The target is P2 phage tail completion protein R (GpR).

Target sequence: MSKLQCLTQFLKANLPERVWKTEFTSEMDEIQFIPAQKEVGLDQYQMLIQKFEAVIAWGRFPYRELDPRYIPLLINAWLAEQDNVLGESNLEQEPPSMTVDVDGETAVVVVTLSLAEPIVMKEDTLGIIPFEGKKWSIVDPQIGFAEHADIYRDVKDDN

Starting minibinder: GYKLFRLSEDVVLVLYSAQLPNGKRFFMRMIIESDGEKANVTTTIFDENGNEVRRLKKVVPRPSDKGVRQLAREHTTYFRYVIKRYN

Co-folded model of the target and the binder:
């Protein structure tokens, strides 16, 4: 399960259900794969660090029922419990940022932050990755970026 | 994708546009104006006739180049949520 999915589950567990009945999206952007080889035990080998910019948004956040500042508080509490992959790997990061725009009974809330997670492979005779005379497969394949939202017929490219 | 223009050491302009399924088109203009250790961020949304639909202002610490891109991602996402109210 990706770090973005883990963060989303943490937020879902700690914010009231009505927050999740409205438009919500989460996306990965500017995905980078940085070489970072090391042994991690249990027939596993870290090959890369995946770094990305997460964008998390609510279209109709119920700000009169819950202070939106609970979002950055929860994110910061969650980050404090994570392995410091960005800092330990000396990777650039921007602090979490939030925009709130109140319109009537609800607000648009958008949060951005940098996340990083190791990409680990496991020795597997049926794996497709040849490395150091062995075959390997990915550990815990990453799934999904967007979770829910209204669907746009998107943008023409404005080159 | 959005277009980013550095107008000066202290001023960045970001332009973006999107079209709704009903055919209506909207435009976003974000201006970042740095002054010392702070910056004013103004994001304005226009309909296809040039009428202002919404305006958002915030004050942030002076952003790095990466911080500018972070703001651009943040505010283009904000823009997409605002305009879908017109679908």
């Amino acid at each position: 399960m990706s770090k973005l999915q883990c963060l989303t589950q943490f937020l879902k567990a700690n914010l009231p259900e009505r927050v999740w009945k409205t438009e919500f999206t989460s996306e990965m952007d500017e995905i980078q794969f940085i070489p970072a080889q090391k042994e991690v035990g249990l027939d596993q080998y870290q090959m890369l660090i995946q770094k990305f910019e997460a964008v998390i948004a609510w279209g109709r956040f119920p700000y009169r029922e819950l202070d939106p500042r609970y979002i950055p508080l929860l994110i910061n509490a969650w980050l404090a419990e994570q392995d410091n992959v960005l800092g330990e790997s000396n990777l650039e990061q921007e602090p979490p940022s939030m925009t709130v725009d109140v319109d009537g009974e609800t607000a648009v809330v958008v949060v951005t932050l940098s996340l990083a997670e190791p990409i680990v492979m496991k020795e597997d005779t049926l794996g497709i990755i040849p490395f150091e005379g062995k075959k390997w497969s990915i550990v815990d394949p990453q799934i999904g970026f967007a979770e829910h939202a209204d669907i746009y017929r998107d943008v023409k490219d404005d080159n | 994708g959005y277009k980013l223009f550095r107008l000066s050491e202290d001023v960045v302009l970001v332009l973006y546009s999107a079209q709704l399924p009903n055919g209506k088109r909207f435009f976003m203009r974000m201006i970042i104006e740095s002054d010392g250790e702070k910056a004013n961020v103004t994001t304005t949304i226009f309909d296809e006739n040039g009428n202002e639909v919404r305006r958002l202002k915030k004050v942030v610490p002076r952003p790095s180049d990466k911080g500018v891109r972070q703001l651009a991602r943040e505010h283009t996402t904000y823009f997409r949520y605002v305009i879908k109210r017109y679908n």

Every structure and change in binding here is a prediction, not a measurement.

## Step 1: Y78W

Problem: Tyr78, on the binder's helix, hydrogen-bonds to target Asp101 and rests against Asp101 and Val108. If only swaps that improve binding are worth paying for, does Y78W qualify?

Solution: It qualifies; predicted binding goes up, and the swap stays. Tryptophan keeps the same contacts, while small ones appear elsewhere. Its larger ring may cover this patch better while still donating a hydrogen bond.

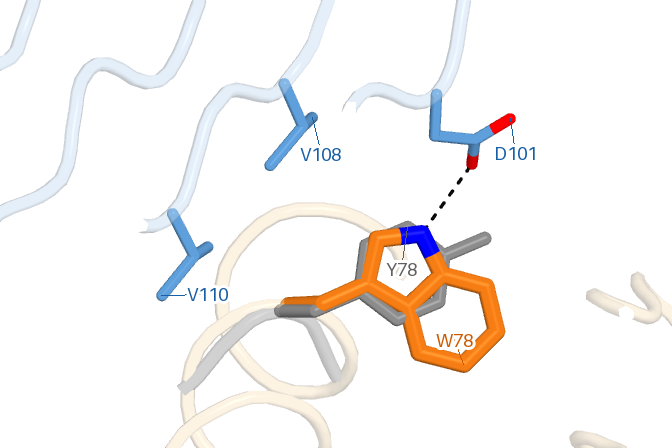
Y78W beside target Asp101, Val108 and Val110, with the old side chain gray, the new one orange and target residues blue. Throughout, dashed lines are the polar contacts of just the one model drawn; the description keeps to bonds found in a majority of the models.

## Step 2: R69L

Problem: Binder Arg69, on the helix, forms a salt bridge with target Glu30. What does R69L do to the strength of the complex?

Solution: Nothing notable in the prediction, so Arg69 remains. Leucine only grazes Glu30, suggesting that the bridge contributes little.

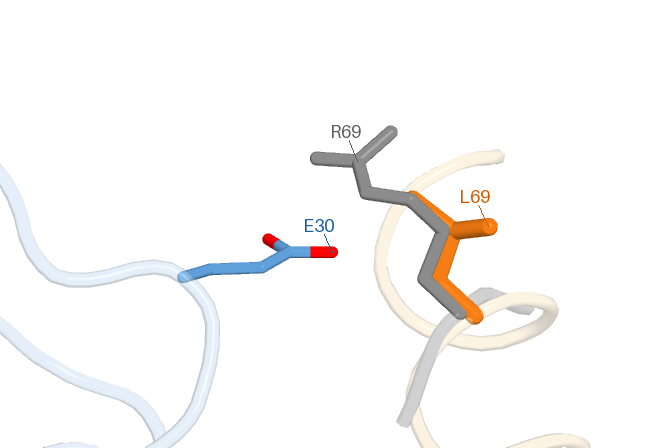
R69L beside target Glu30.

## Step 3: Y81L

Problem: On the binder's helix, Tyr81 hydrogen-bonds to target Thr25 and touches Glu23, Ala57, Gly59, Val108 and Ile151. With Y81L, would the binder hold on more firmly?

Solution: Yes, more firmly as modelled, and Y81L is carried forward. Leucine keeps just target Gly59 and Val108. Elsewhere, binder Arg73 and Arg80 gain salt bridges to target Glu53 and Glu27, while contacts with the target's tail disappear. A compact nonpolar side chain may let the helix settle better.

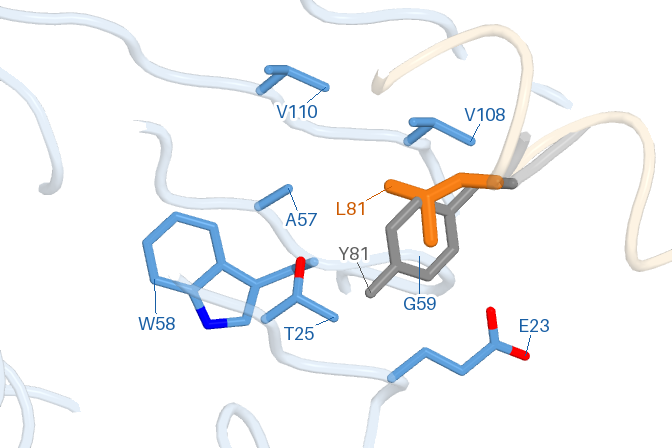
Y81L among target Glu23, Thr25, Ala57, Gly59 and Val108.

## Step 4: R54H

Problem: Arg54, on the binder's fifth strand, forms salt bridges with target Asp101 and Asp103 and hydrogen-bonds to the backbone of Val102. Is R54H likely to strengthen binding?

Solution: No, it is predicted to weaken it, so Arg54 stays. Histidine touches and hydrogen-bonds to Asp101 alone. Shorter and mostly uncharged, it probably cannot serve both acidic side chains.

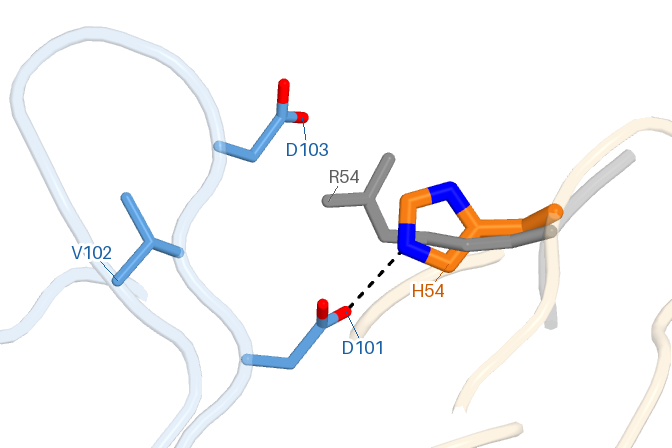
R54H beside target Asp101, Val102 and Asp103.

## Step 5: E74L

Problem: Glu74, midway along the binder's helix, hydrogen-bonds to target Ser97, Thr99 and Thr112, plus the Thr99 backbone, and touches Met98 and Val110. Does E74L earn a place in a budget reserved for improvements?

Solution: It doesn't; computed binding falls sharply, and the swap is dropped. Leucine lies against target Ser97, Val110, Val111 and Thr112 but makes no hydrogen bonds, probably leaving the hydroxyl groups without a partner.

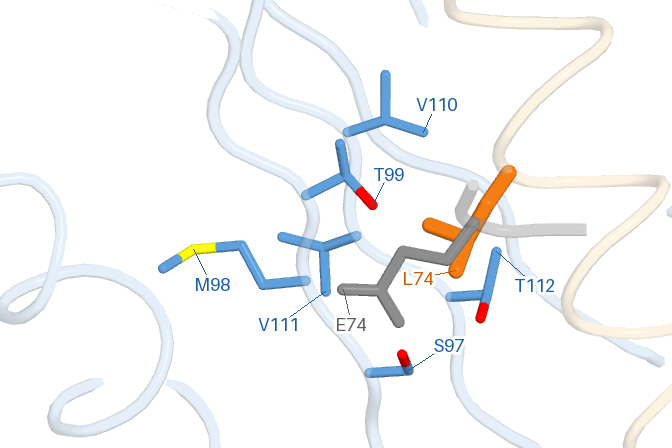
E74L against target Ser97, Thr99, Val110 and Thr112.

## Step 6: F5E, K58Q, K66A, T77W

Problem: On the binder's strands, Phe5 has no lasting target contact and Lys58 hydrogen-bonds to target Thr99. On its helix, Lys66 pairs with target Glu53 and touches Glu92 through Glu94, but sits near the target's positive Lys51. Binder Thr77 touches target Val55 and Val110. What do F5E, K58Q, K66A and T77W together do to the complex?

Solution: They strengthen it in the model, and all four join the best design so far. Binder Trp77 keeps both valines and reaches target Thr25 and Glu27. Among the other binder residues, Ala66 sheds both the salt bridge and the like-charge encounter, Gln58 keeps its hydrogen bond, and Glu5 stays clear. Broader packing or reduced repulsion could explain the gain, but this step isolates neither.

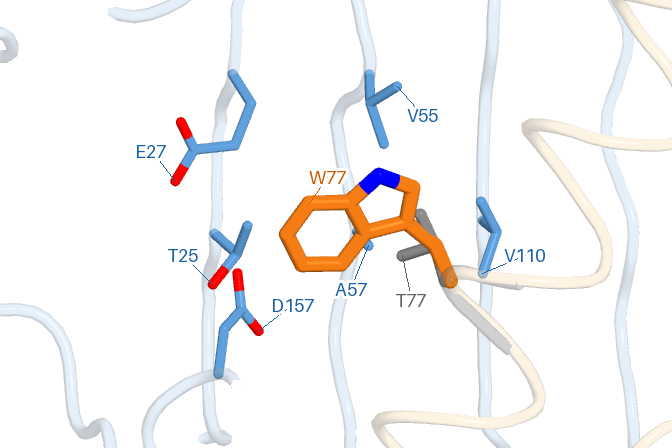
T77W among target Thr25, Glu27, Val55 and Val110.

## Step 7: Q58S

Problem: Binder Gln58 hydrogen-bonds to target Thr99 from the fifth strand. Would Q58S give a firmer hold?

Solution: No, the predicted hold is about as firm as before, and Gln58 stays. Serine loses the bond, which therefore seems dispensable.

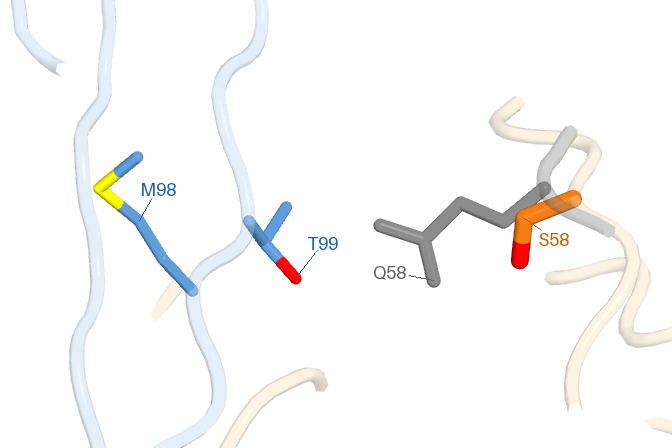
Q58S beside target Met98 and Thr99.

## Step 8: Q58K

Problem: Binder Gln58 still bonds to target Thr99. Is Q58K, which restores the original lysine, likely to strengthen binding?

Solution: No, it is computed to be neutral and is not kept. Lysine makes the same bond, so charge appears unimportant here, and K58Q probably did not drive the gain in step 6.

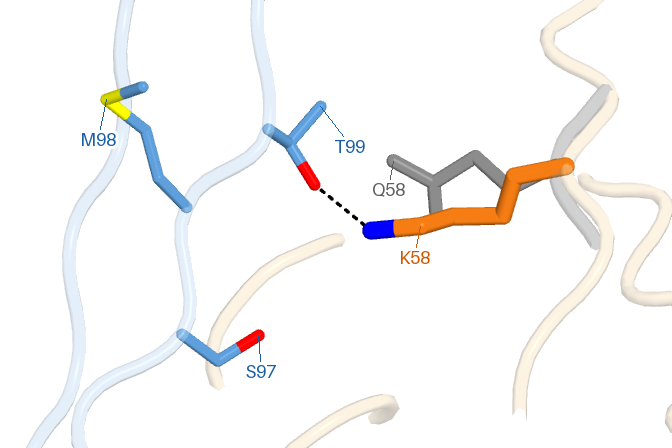
Q58K beside target Ser97, Met98 and Thr99.

## Step 9: Q70D

Problem: Gln70, on the binder's helix, touches target Glu94 and hydrogen-bonds to Thr112 and the Pro95 backbone. If only tighter binders make the cut, does Q70D?

Solution: It doesn't; predicted binding goes down, and Gln70 remains. Aspartate loses both bonds and brings negative charge near target Glu53 and Glu94, while binder Arg73 loses its bridge to Glu94. Repulsion and shorter reach probably both hurt.

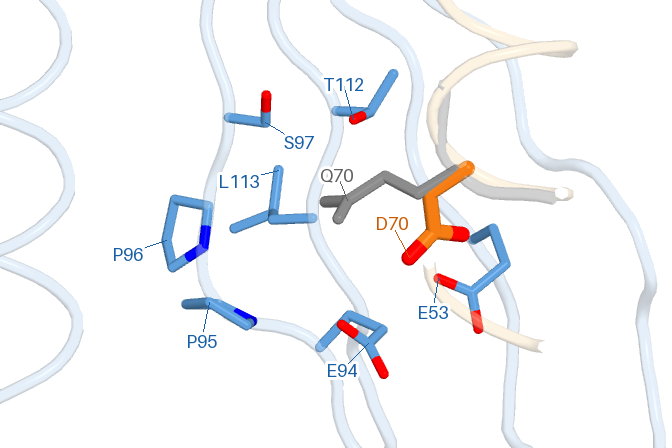
Q70D among target Glu53, Glu94, Pro95 and Thr112.

## Step 10: E74D

Problem: Binder Glu74 now bonds to the hydroxyls of target Ser97, Thr99 and Thr112 and the backbone of Met98 and Thr99. What does E74D, which preserves the charge, do to the complex?

Solution: It weakens it greatly in the prediction and is discarded. Aspartate bonds only to Ser97 and Thr112, and binder Gln58 also loses target Thr99. One carbon shorter, the side chain apparently cannot reach the whole network.

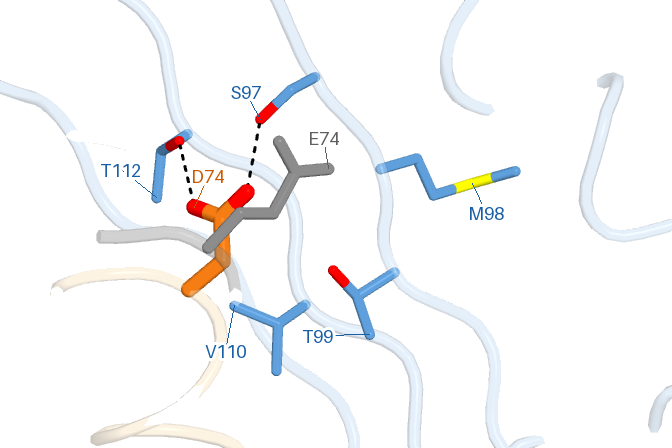
E74D against target Ser97, Met98, Thr99 and Thr112.

## Step 11: A18S, E74D, R80I, K84Y

Problem: Ala18, on the binder's second strand, brushes target Asp158. On the binder's helix, Glu74 holds its network, Arg80 has no stable contact, and Lys84 skims target Glu23 and Asp154. Would A18S, E74D, R80I and K84Y together tighten the grip?

Solution: No, the modelled grip is far looser, and none is kept. The binder's placement is too uncertain for contacts to explain this. E74D is the likely cause, given its effect alone.

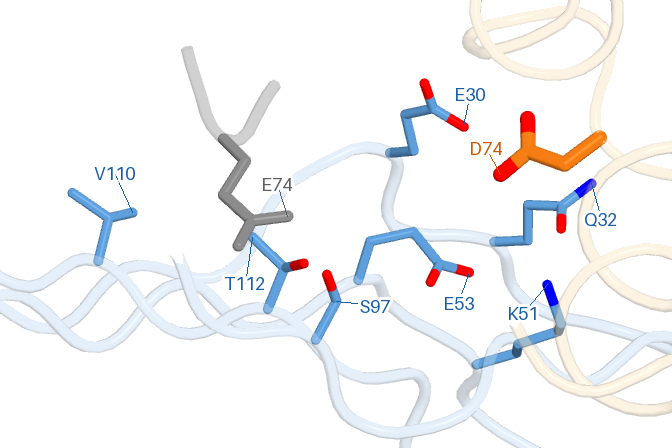
E74D near target Glu53, Ser97, Val110 and Thr112, with the variant laid onto the earlier design's pose.

## Step 12: N87S

Problem: Asn87, in the loop ending the binder, makes no regular contact with the target. Is N87S likely to strengthen binding?

Solution: No, it is expected to be neutral, and Asn87 stays. Serine also finds no steady partner, so it presumably has little to influence.

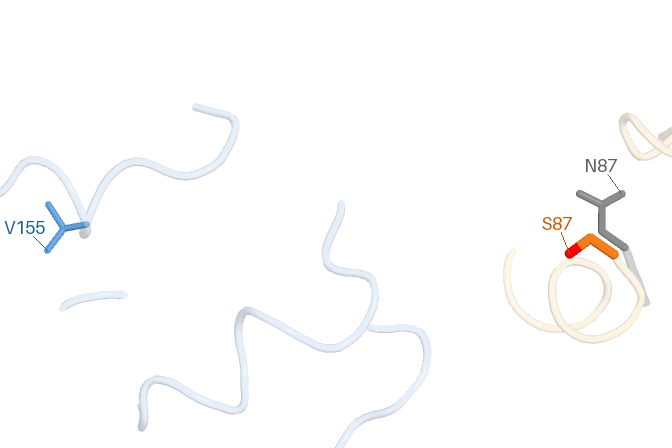
N87S with target Val155.

## Step 13: L20Q, Q58S, R73N, N87V

Problem: Arg73, on the binder's helix, forms salt bridges with target Asp29, Glu30 and Glu94 and lies against Glu53, Val55 and Thr112. Binder Gln58 bonds to target Thr99, while binder Leu20 (second strand) and Asn87 lack steady contacts. Is the combination L20Q, Q58S, R73N and N87V worth paying for?

Solution: It isn't; computed binding goes down, and the set is dropped. Of the new residues, only Asn73 engages the target, at Asp29. Losing positive charge in this acidic patch is the likeliest cause, though R73N is not tested alone.

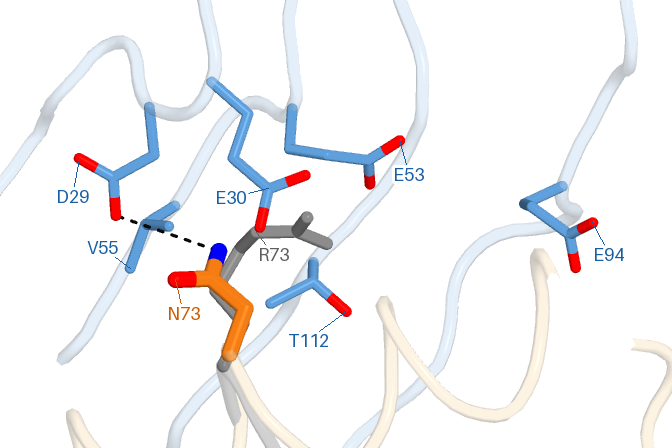
R73N among target Asp29, Glu30, Glu53 and Glu94.

## Step 14: L56D

Problem: Leu56, on the binder's fifth strand, rests on target Thr99 and Asp101. What does L56D do to the strength of the complex?

Solution: It is predicted to weaken it severely, so Leu56 stays. Aspartate gives up that packing and sits near Asp101, which probably repels it. Binder Arg73 also loses its bridge to target Glu94.

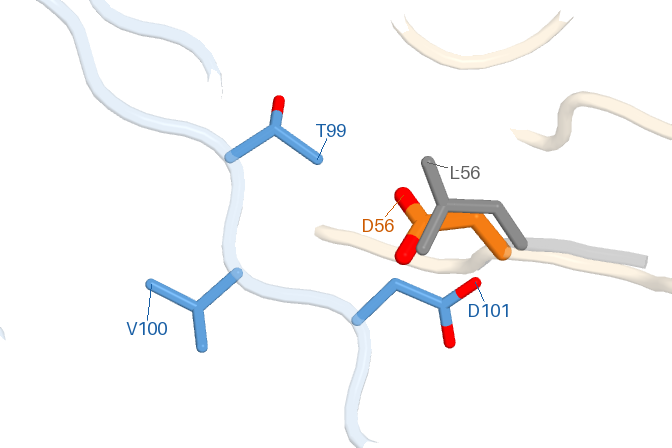
L56D beside target Thr99, Val100 and Asp101.

## Step 15: E74M, W77T, W78M, L81F

Problem: Along the binder's helix, Glu74 holds its hydrogen bonds, while Trp77, Trp78 and Leu81 cover a target surface including Val55, Gly59, Asp101, Val108 and Val110. With E74M, W77T, W78M and L81F, would the binder hold on more firmly?

Solution: No, far less firmly as modelled, and the best design so far stands. In the binder, Met74 keeps its packing but makes no hydrogen bonds, Thr77 loses target Thr25 and Glu27, and Met78 loses target Asp101, although Phe81 touches more surface. Losing Glu74 plausibly dominates, but the effects cannot be separated.

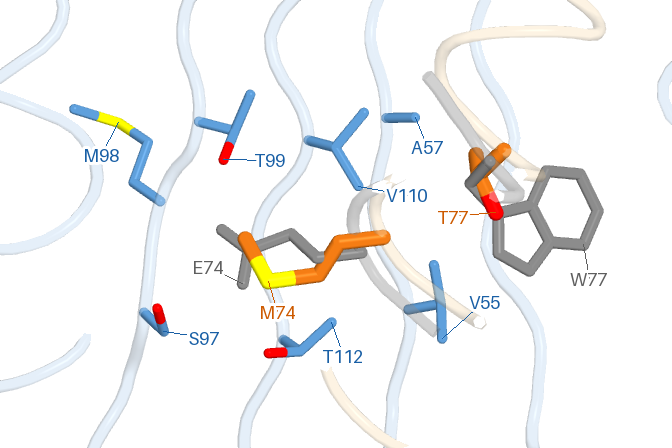
E74M and W77T against target Val55, Ser97, Thr99, Val110 and Thr112.

## What this target wants

The overall best comes from step 6 and carries F5E, K58Q, K66A, T77W, Y78W and Y81L. It is predicted to bind far better than the start, through a confidently modelled interface.

Final sequence: GYKLERLSEDVVLVLYSAQLPNGKRFFMRMIIESDGEKANVTTTIFDENGNEVRRLKQVVPRPSDAGVRQLAREHTWWFRLVIKRYN

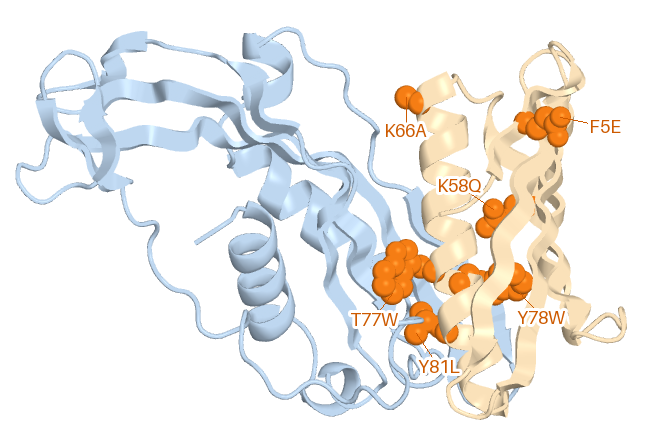
The final complex, with the target pale blue, the binder pale orange and side chains that differ from the start as orange spheres.

Above all, the predictions favor glutamate at binder position 74, reaching the hydroxyls and backbone around target Ser97, Thr99 and Thr112. Neither a shorter acid nor a nonpolar side chain substitutes.

Against the target's acidic patches, they favor long, positive binder residues, Arg54 and probably Arg73, with Gln70 supplying hydrogen bonds and Leu56 nonpolar packing. Over the target's valines, they favor binder Trp78, a compact Leu81 and possibly Trp77, which arrived with other swaps.

Binder positions 58, 69 and 87 tolerate the single swaps tried. The changes to avoid are replacing Glu74, trading Arg54 or probably Arg73 for shorter neutral residues, and putting negative charge at binder positions 56 or 70, beside the target's own acids.